The starting design is a nanobody that lies across the helices of a Rap1a immunity protein domain-containing protein from Rhodobacterales. Residues are numbered sequentially along each chain, without an antibody numbering scheme.

Target: MRKFTLLAALSLALTAGTADARKTYSGTEAAALRCAAILSVVPTAASKVGLISQKDVSLFHLMSGLILTKYVSGNERQKANAFKTVTQRYSSQEHVRDFQTKAKTCLRQFPI

Starting nanobody: QVQLQESGGGLVQPGGSLRLSCAASGRIPSNNDMSWFRQAPGKEREFVAVATWGGDSTFYADSVQGRFTVSRDDAKNTVYLQMNSLKPEDTAVYYCAIWVRSGGFAEPKYWGQGTQVTVSA

The predicted pose of the binder on its target:
């Protein structure tokens, strides 16, 4: 009986947390969210394979965070879920191309 | 759970200097980054500077680059902002913040009460 109660409570918590954490972004906020992902994804991957230092990847994560803080509404969970969704929506090749071609424009459009 | 206390604000003439301090206490997150933000009347709060955990990385807003220096003393859980060549546009309430990391980005989460800096002739 306690095991069934714990499972039910966990299921309700997961459902409630999923619904509470869901937020759809459009317009300027969606563009800012995309820019935060552009600045983070390639440096994160490069750091994992030793192509850039932990110091350098930390700065990219800070820049992404500044964009999310200033230009994207919502709580921590909503932003983290949206960030993950955006990063998973694009291929590795798209991420690399966008980092090379759009990173400077992103920082001009969303100054931090 | 985390308390941040800024100090060192005041009135200063243009071209002058101030040094801000912010001491953190309580349950401070591991590998934290410590930063400064500021808010002028009628404006949005803006980023000023950040010192990463370990003290080896710093990052500055363009408007303060070359004039302000952020540093930290990890033994005291304290971040500093040395502000040189102050201008009237630096007038603001300055806030200290501690960052929390999520996969792929970091955001400021814990905030101090702020300290007033006024640059006026």
């Amino acid at each position: 009986m306690r095991k069934f109660t714990l499972l039910a409570a966990l299921s309700l918590a997961l459902t409630a947390g999923t619904a509470d954490a869901r937020k759809t972004y459009s317009g300027t906020e969606a563009a800012a969210l995309r820019c935060a992902a552009i600045l983070s994804v390639v440096p994160t991957a490069a750091s994992k394979v030793g192509l850039i230092s932990q110091k350098d990847v930390s700065l990219f994560h800070l820049m992404s965070g500044l964009i999310l803080t200033k230009y994207v509404s919502g709580n921590e969970r909503q932003k983290a879920n949206a960030f993950k969704t955006v990063t998973q929506r694009y291929s590795s090749q798209e991420h690399v191309r966008d980092f090379q071609t759009k990173a400077k424009t992103c920082l001009r459009q969303f100054p931090i | 759970q985390v308390q941040l206390q800024e100090s060192g604000g005041g009135l200063v003439q243009p071209g002058g200097s101030l040094r801000l301090s912010c001491a953190a206490s309580g349950r401070i997150p591991s590998n934290n980054d410590m930063s400064w933000f500021r808010q002028a009347p009628g404006k949005e709060r803006e980023f000023v500077a950040v010192a990463t955990w370990g003290g080896d990385s710093t990052f500055y807003a363009d408007s303060v680059q070359g004039r302000f220096t952020v540093s930290r003393d990890d033994a005291k859980n304290t971040v500093y902002l040395q502000m040189n060549s102050l201008k009237p546009e630096d007038t603001a309430v300055y806030y200290c913040a501690i960052w929390v990391r999520s996969g792929g980005f970091a955001e400021p989460k814990y905030w101090g009460q702020g300290t007033q800096v006024t640059v006026s002739a």

In CDR3, binder F105 rests against target S64, G65, L68, A80 and F83, while binder E107 and K109 form salt bridges with target K79 and E76. Binder F47, V50, F59 and W99 together cover target L62 and L66. All structures here are modelled, and every effect on binding is a computed judgment of the interface, never a measurement. Each round mutates the parent sequence, the best design so far.

What does G103->F + A106->L + E107->F + P108->Y do to the starting design? It is predicted to bind worse. Binder F103 and F107 both lean on target A80, and Y108 meets target E76 in a shifted pose. Gone are the backbone hydrogen bond from binder 106 to target H61 and the polar bonds from 107 to target T69 and K79, which the added bulk apparently cannot replace.

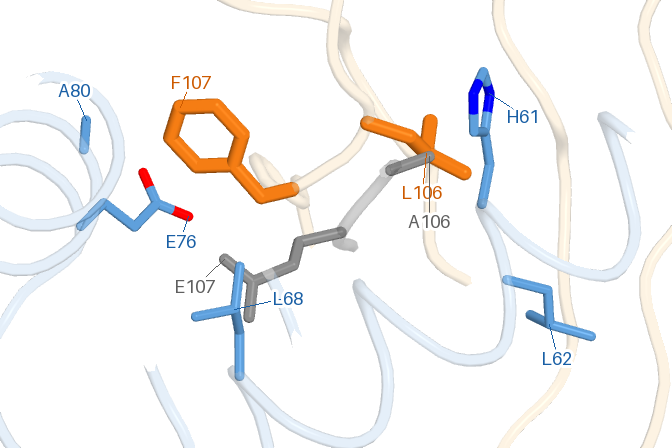
E107->F and A106->L near target H61, L68, E76 and A80, with the old binder overlaid on the new pose, old side chains gray, new ones orange and target residues blue. Dashes in these pictures mark polar contacts in a single prediction; only those that persist from model to model count as bonds in the text.

How does V50->D fare in CDR2? It is computed to be strongly unfavorable. The valine sits against target L62, and with aspartate the nanobody has no reliable placement. Burying a charge against leucine is probably too costly.

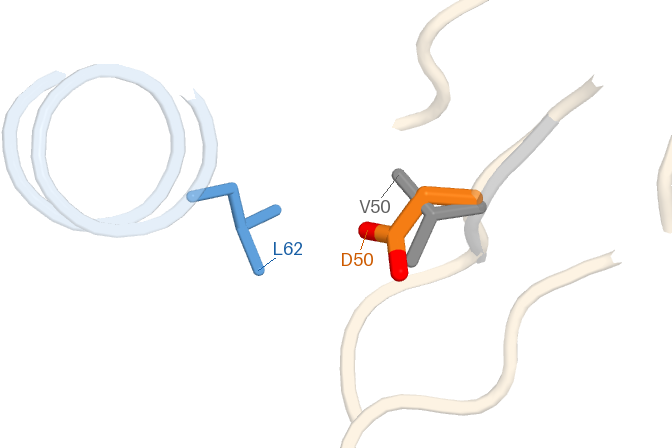
V50->D, overlaid on the earlier pose, beside target L62.

What follows from P108->F? Predicted binding is much worse. Proline rests on target T69, whereas the phenylalanine variant yields no dependable pose. A large ring may be hard to accommodate at this point in CDR3.

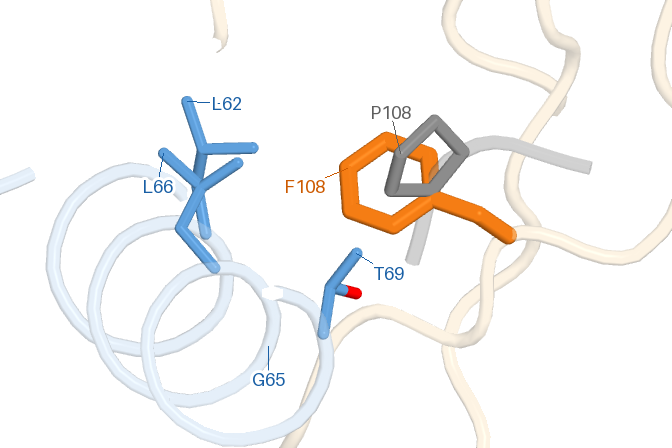
P108->F with target L62, G65, L66 and T69.

What about F105->D + K109->T? The pair is computed to be highly unfavorable, and the model cannot place the binder with confidence. It removes both the ring lying on target L68, A80 and F83 and the salt bridge to target E76, so this round cannot apportion the damage.

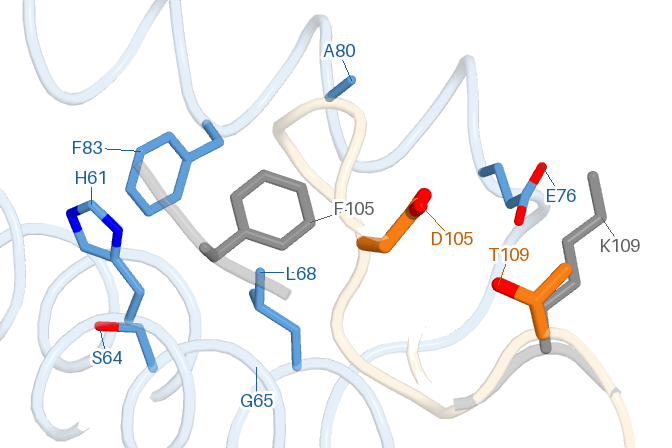
F105->D and K109->T, overlaid on the earlier pose, near target L68, E76, A80 and F83.

What happens with F105->D by itself? It too is predicted to bind far worse, with no trustworthy pose. This mutation is enough even with binder K109 intact, suggesting that the patch around target L68 and F83 needs a hydrophobic partner.

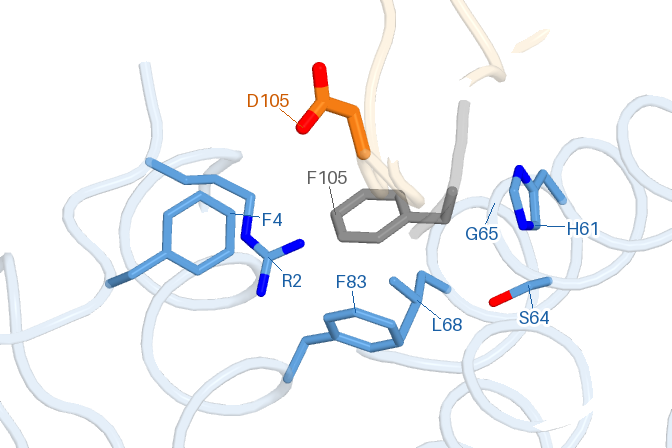
F105->D with target H61, S64, G65, L68 and F83.

How does T52->Q + G104->H + F105->D + E107->D turn out? The set is computed to be very unfavorable. In a shifted pose, binder Q52 gains a hydrogen bond to the backbone of target K55, but H104 loses the one to target S40, and D105 finds no lasting partner. Binder D107 gives up the salt bridge to target K79 and sits near target E76, where like charges should repel.

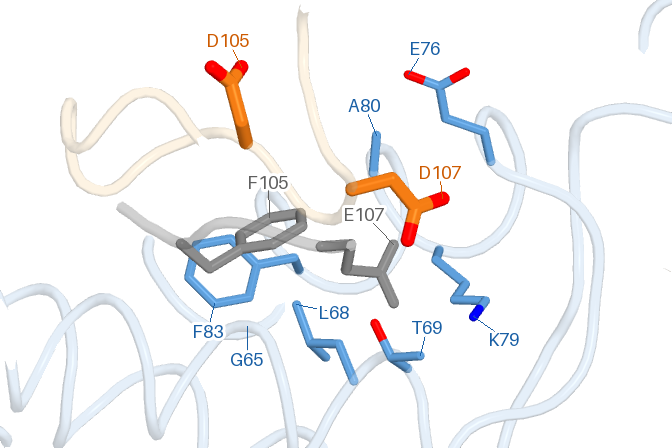
E107->D and F105->D near target L68, E76, K79 and F83.

What is the effect of G104->L + F105->L? The variant is predicted to bind better and becomes the parent sequence. Binder L104 keeps the backbone hydrogen bond to target S40 and adds packing against target V41, T44 and F83, while L105 still covers target L68, A80 and F83. Broader nonpolar coverage may explain the gain, though the pose also shifts, moving binder F59 from target L66 toward K55 and S58.

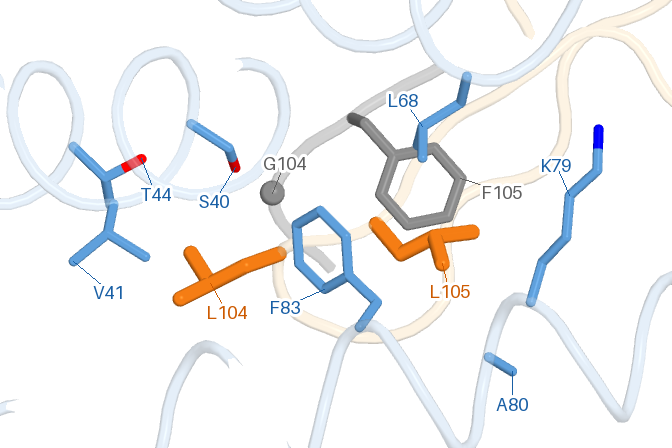
F105->L and G104->L with target S40, V41, T44, L68 and F83.

Where does A106->Q + P108->T lead? Binding is predicted to be far worse, and no convincing pose emerges. In the parent, binder A106 grazes target G65 and L68, and P108 lies on target T69. Larger or more polar side chains may fit poorly so near the helix, but either mutation could be responsible.

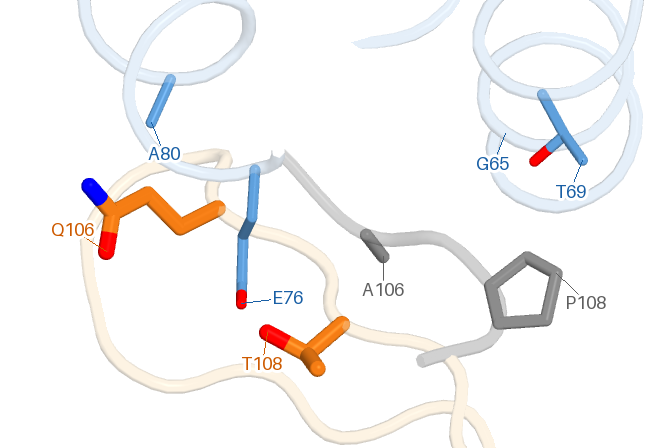
A106->Q and P108->T, overlaid on the earlier pose, near target G65, T69, E76 and A80.

What comes of L105->S + P108->T? This is computed to be unfavorable. The nanobody adopts a different pose, with S105 hydrogen bonding to target E76 and T108 no longer holding target T69. Serine is probably too small and polar to replace leucine on target L68, A80 and F83.

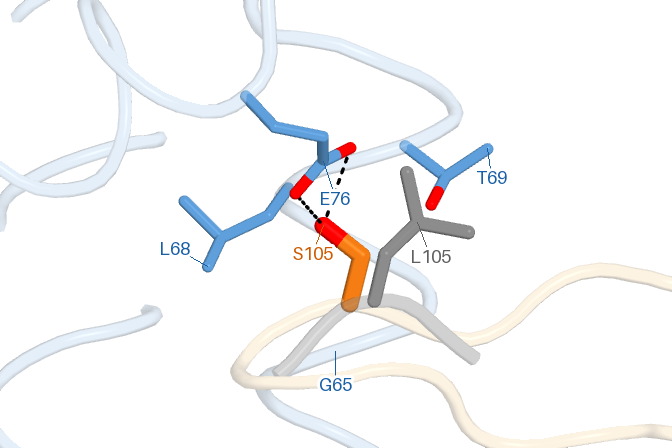
L105->S near target L68, T69 and E76, with the old binder overlaid on the new pose.

And L105->Q + P108->Q? The variant is predicted to bind much worse. Binder Q105 trades the hydrophobic patch for a hydrogen bond to target K79, and Q108 loses hold of target T69. The shifted pose lets binder D56 pair with target K55, yet these polar gains seem a poor exchange for the lost packing.

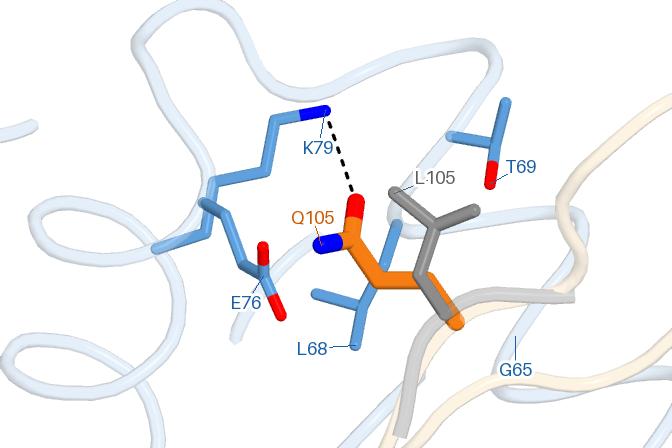
L105->Q near target L68, E76 and K79, with the old binder overlaid on the new pose.

What does G103->D + L104->G + L105->F + E107->L bring? It is computed to be favorable and is carried forward as the parent sequence. Binder 104 and 105 regain their original residues, keeping the target S40 hydrogen bond and the hydrophobic patch, while D103 only brushes target F83. Binder L107 exchanges polar bonds with target T69 and K79 for packing on target G65, L68 and E76, and the pose shifts to restore the backbone bond between binder A106 and target H61. The leucine plausibly extends the nonpolar surface beside F105, although this round does not isolate it.

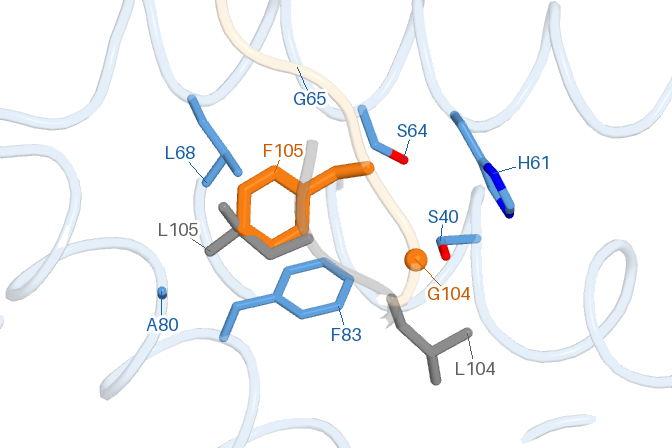
L105->F and L104->G with target S40, L68, A80 and F83.

How does T52->A + F59->G + R101->Y + F105->A compare? Predicted binding falls sharply, leaving no reliable pose. Binder T52 scarcely reaches target L62 in the parent, and R101 rests on target S58. The likelier cause is losing the rings of F59, on target L66 and I112, and F105, on the hydrophobic patch.

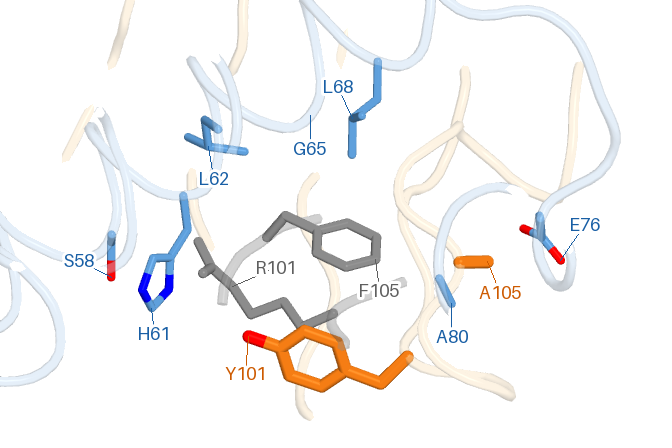
R101->Y and F105->A, overlaid on the earlier pose, near target S58, H61, L68 and A80.

What does S102->R change? Predicted binding stays about the same, so the parent sequence stands. Serine has no steady partner, and arginine forms a salt bridge with target E76, but binder K109 stops packing on that glutamate. One contact may simply offset the other.

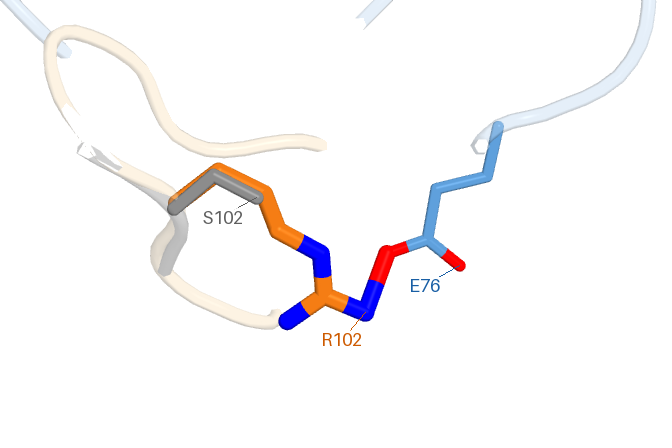
S102->R with target E76.

What is the result of P108->A? It is predicted to bind better and joins the parent sequence. Where proline packs on target T69, alanine forms a backbone hydrogen bond to it. Unlike proline, alanine has a backbone NH to donate, and its small size may spare it the trouble seen with larger replacements. Elsewhere, binder E44 gains a salt bridge with target K70, and F59 leaves target L66 for K55.

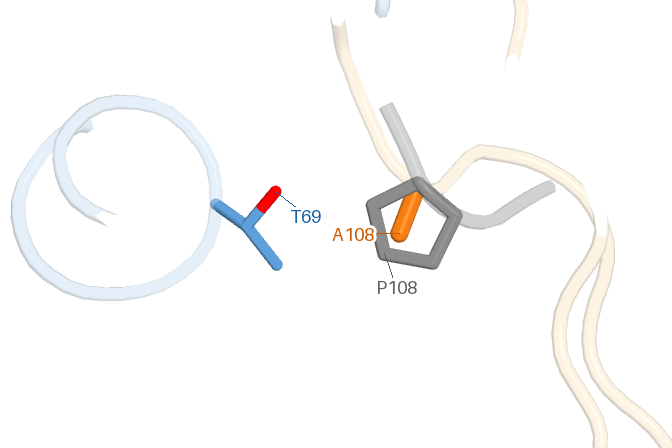
P108->A with target T69.

How does F59->Y + R101->Y + D103->N + G104->D perform? The combination is computed to be unfavorable. Binder Y59 adds a hydrogen bond to the backbone of target K55, and D104 packs against target V41, T44 and F83. However, Y101 loses the parent's hydrogen bond to target H61, and N103 reduces a salt bridge with target K48 to a hydrogen bond. The bonds from binder E44 and A108 also vanish, so the cost may be spread widely.

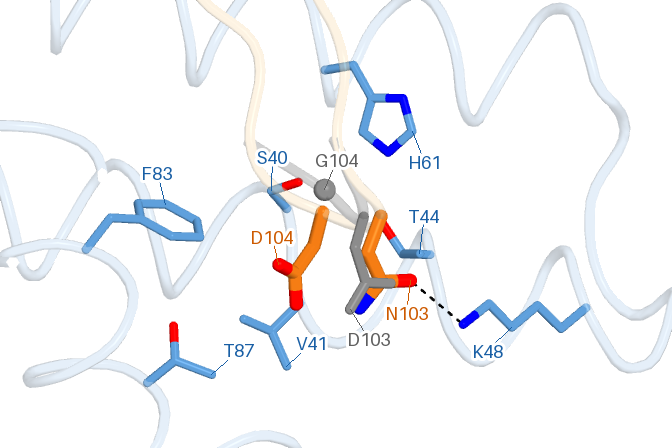
G104->D and D103->N with target S40, T44, K48 and F83.

What happens with L107->Q? The variant is predicted to bind worse. Leucine lies against target L68, T69, E76 and K79, whereas glutamine leaves L68 and only skims the others. This suggests that nonpolar packing matters here, since glutamine offers neither that nor the original glutamate's salt bridge.

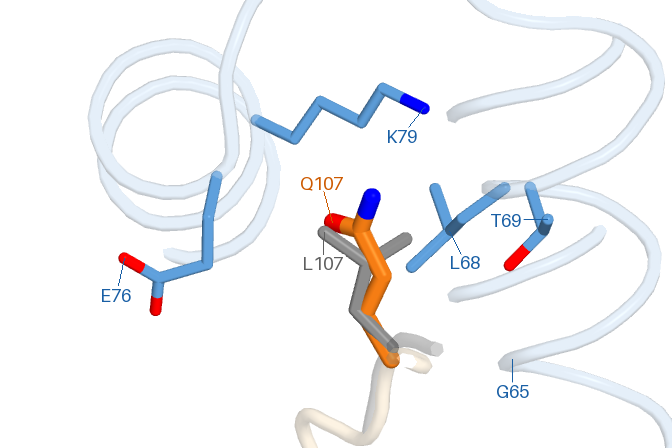
L107->Q with target L68, T69, E76 and K79.

What about S57->Y + F59->V? The pair is computed to be strongly unfavorable. Binder F59 spans target K55, S58, L59 and L62, but valine reaches only L62. Binder Y57 picks up target K55 and L59, apparently without making up for the missing ring.

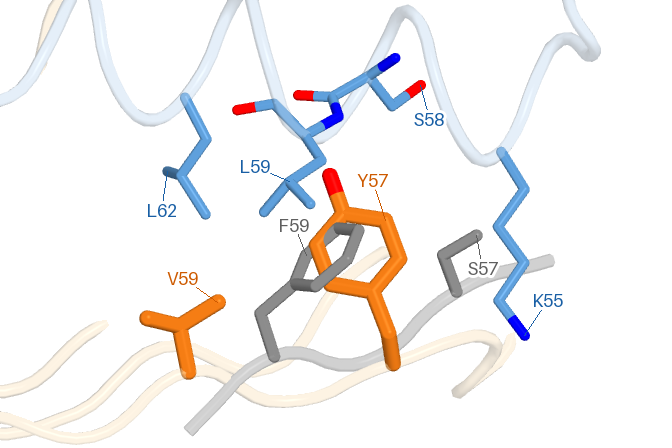
F59->V and S57->Y with target K55, S58, L59 and L62.

How does V50->P + S57->E + F59->S + G104->L fare? It is predicted to bind far worse. Binder P50 hardly reaches target L62, and E57 and S59 merely graze target L59. Binder L104 keeps the target S40 hydrogen bond and packs on target T44 and T87. Since that leucine appears in an earlier favorable round, the lost CDR2 packing is the more likely cause.

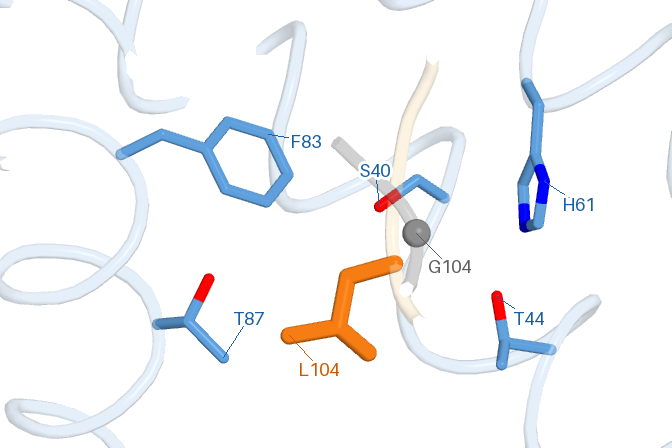
G104->L with target S40, T44, F83 and T87.

The best design overall carries G103->D + E107->L + P108->A. It has a confidently modelled interface and is predicted to bind far better than the start.

Final nanobody: QVQLQESGGGLVQPGGSLRLSCAASGRIPSNNDMSWFRQAPGKEREFVAVATWGGDSTFYADSVQGRFTVSRDDAKNTVYLQMNSLKPEDTAVYYCAIWVRSDGFALAKYWGQGTQVTVSA

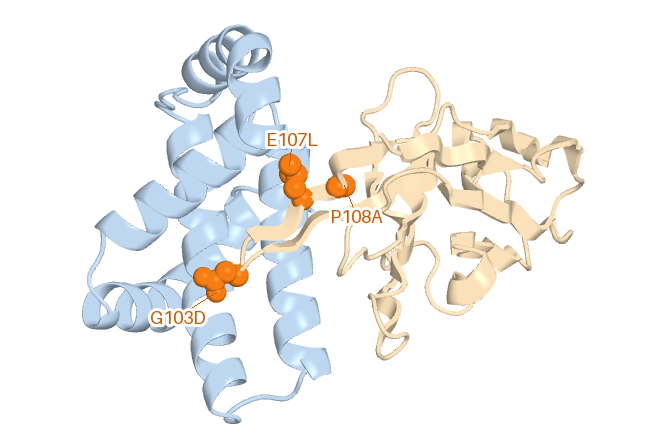
The whole final complex, with the target pale blue, the binder pale orange and side chains that differ from the start as orange spheres.

For this target, the predictions favor hydrophobic cover in two areas. Target L68, A80 and F83 call for phenylalanine or leucine at binder 105, with leucine alongside at 107. Target L62 and L66 are covered by binder F37, F47, V50 and W99, with an aromatic ring at 59 stretching toward target K55.

Around these, the favored design uses backbone hydrogen bonds from binder 104 to target S40 and from a small alanine at 108 to target T69, and binder R101 hydrogen bonds to target H61. Salt bridges join binder D103, E44 and K109 to target K48, K70 and E76, respectively, though none is tested alone. The predictions argue against aspartate at binder 50, small or polar residues at 105, glutamine at 107, a bulky ring at 108, and combinations that shrink 59.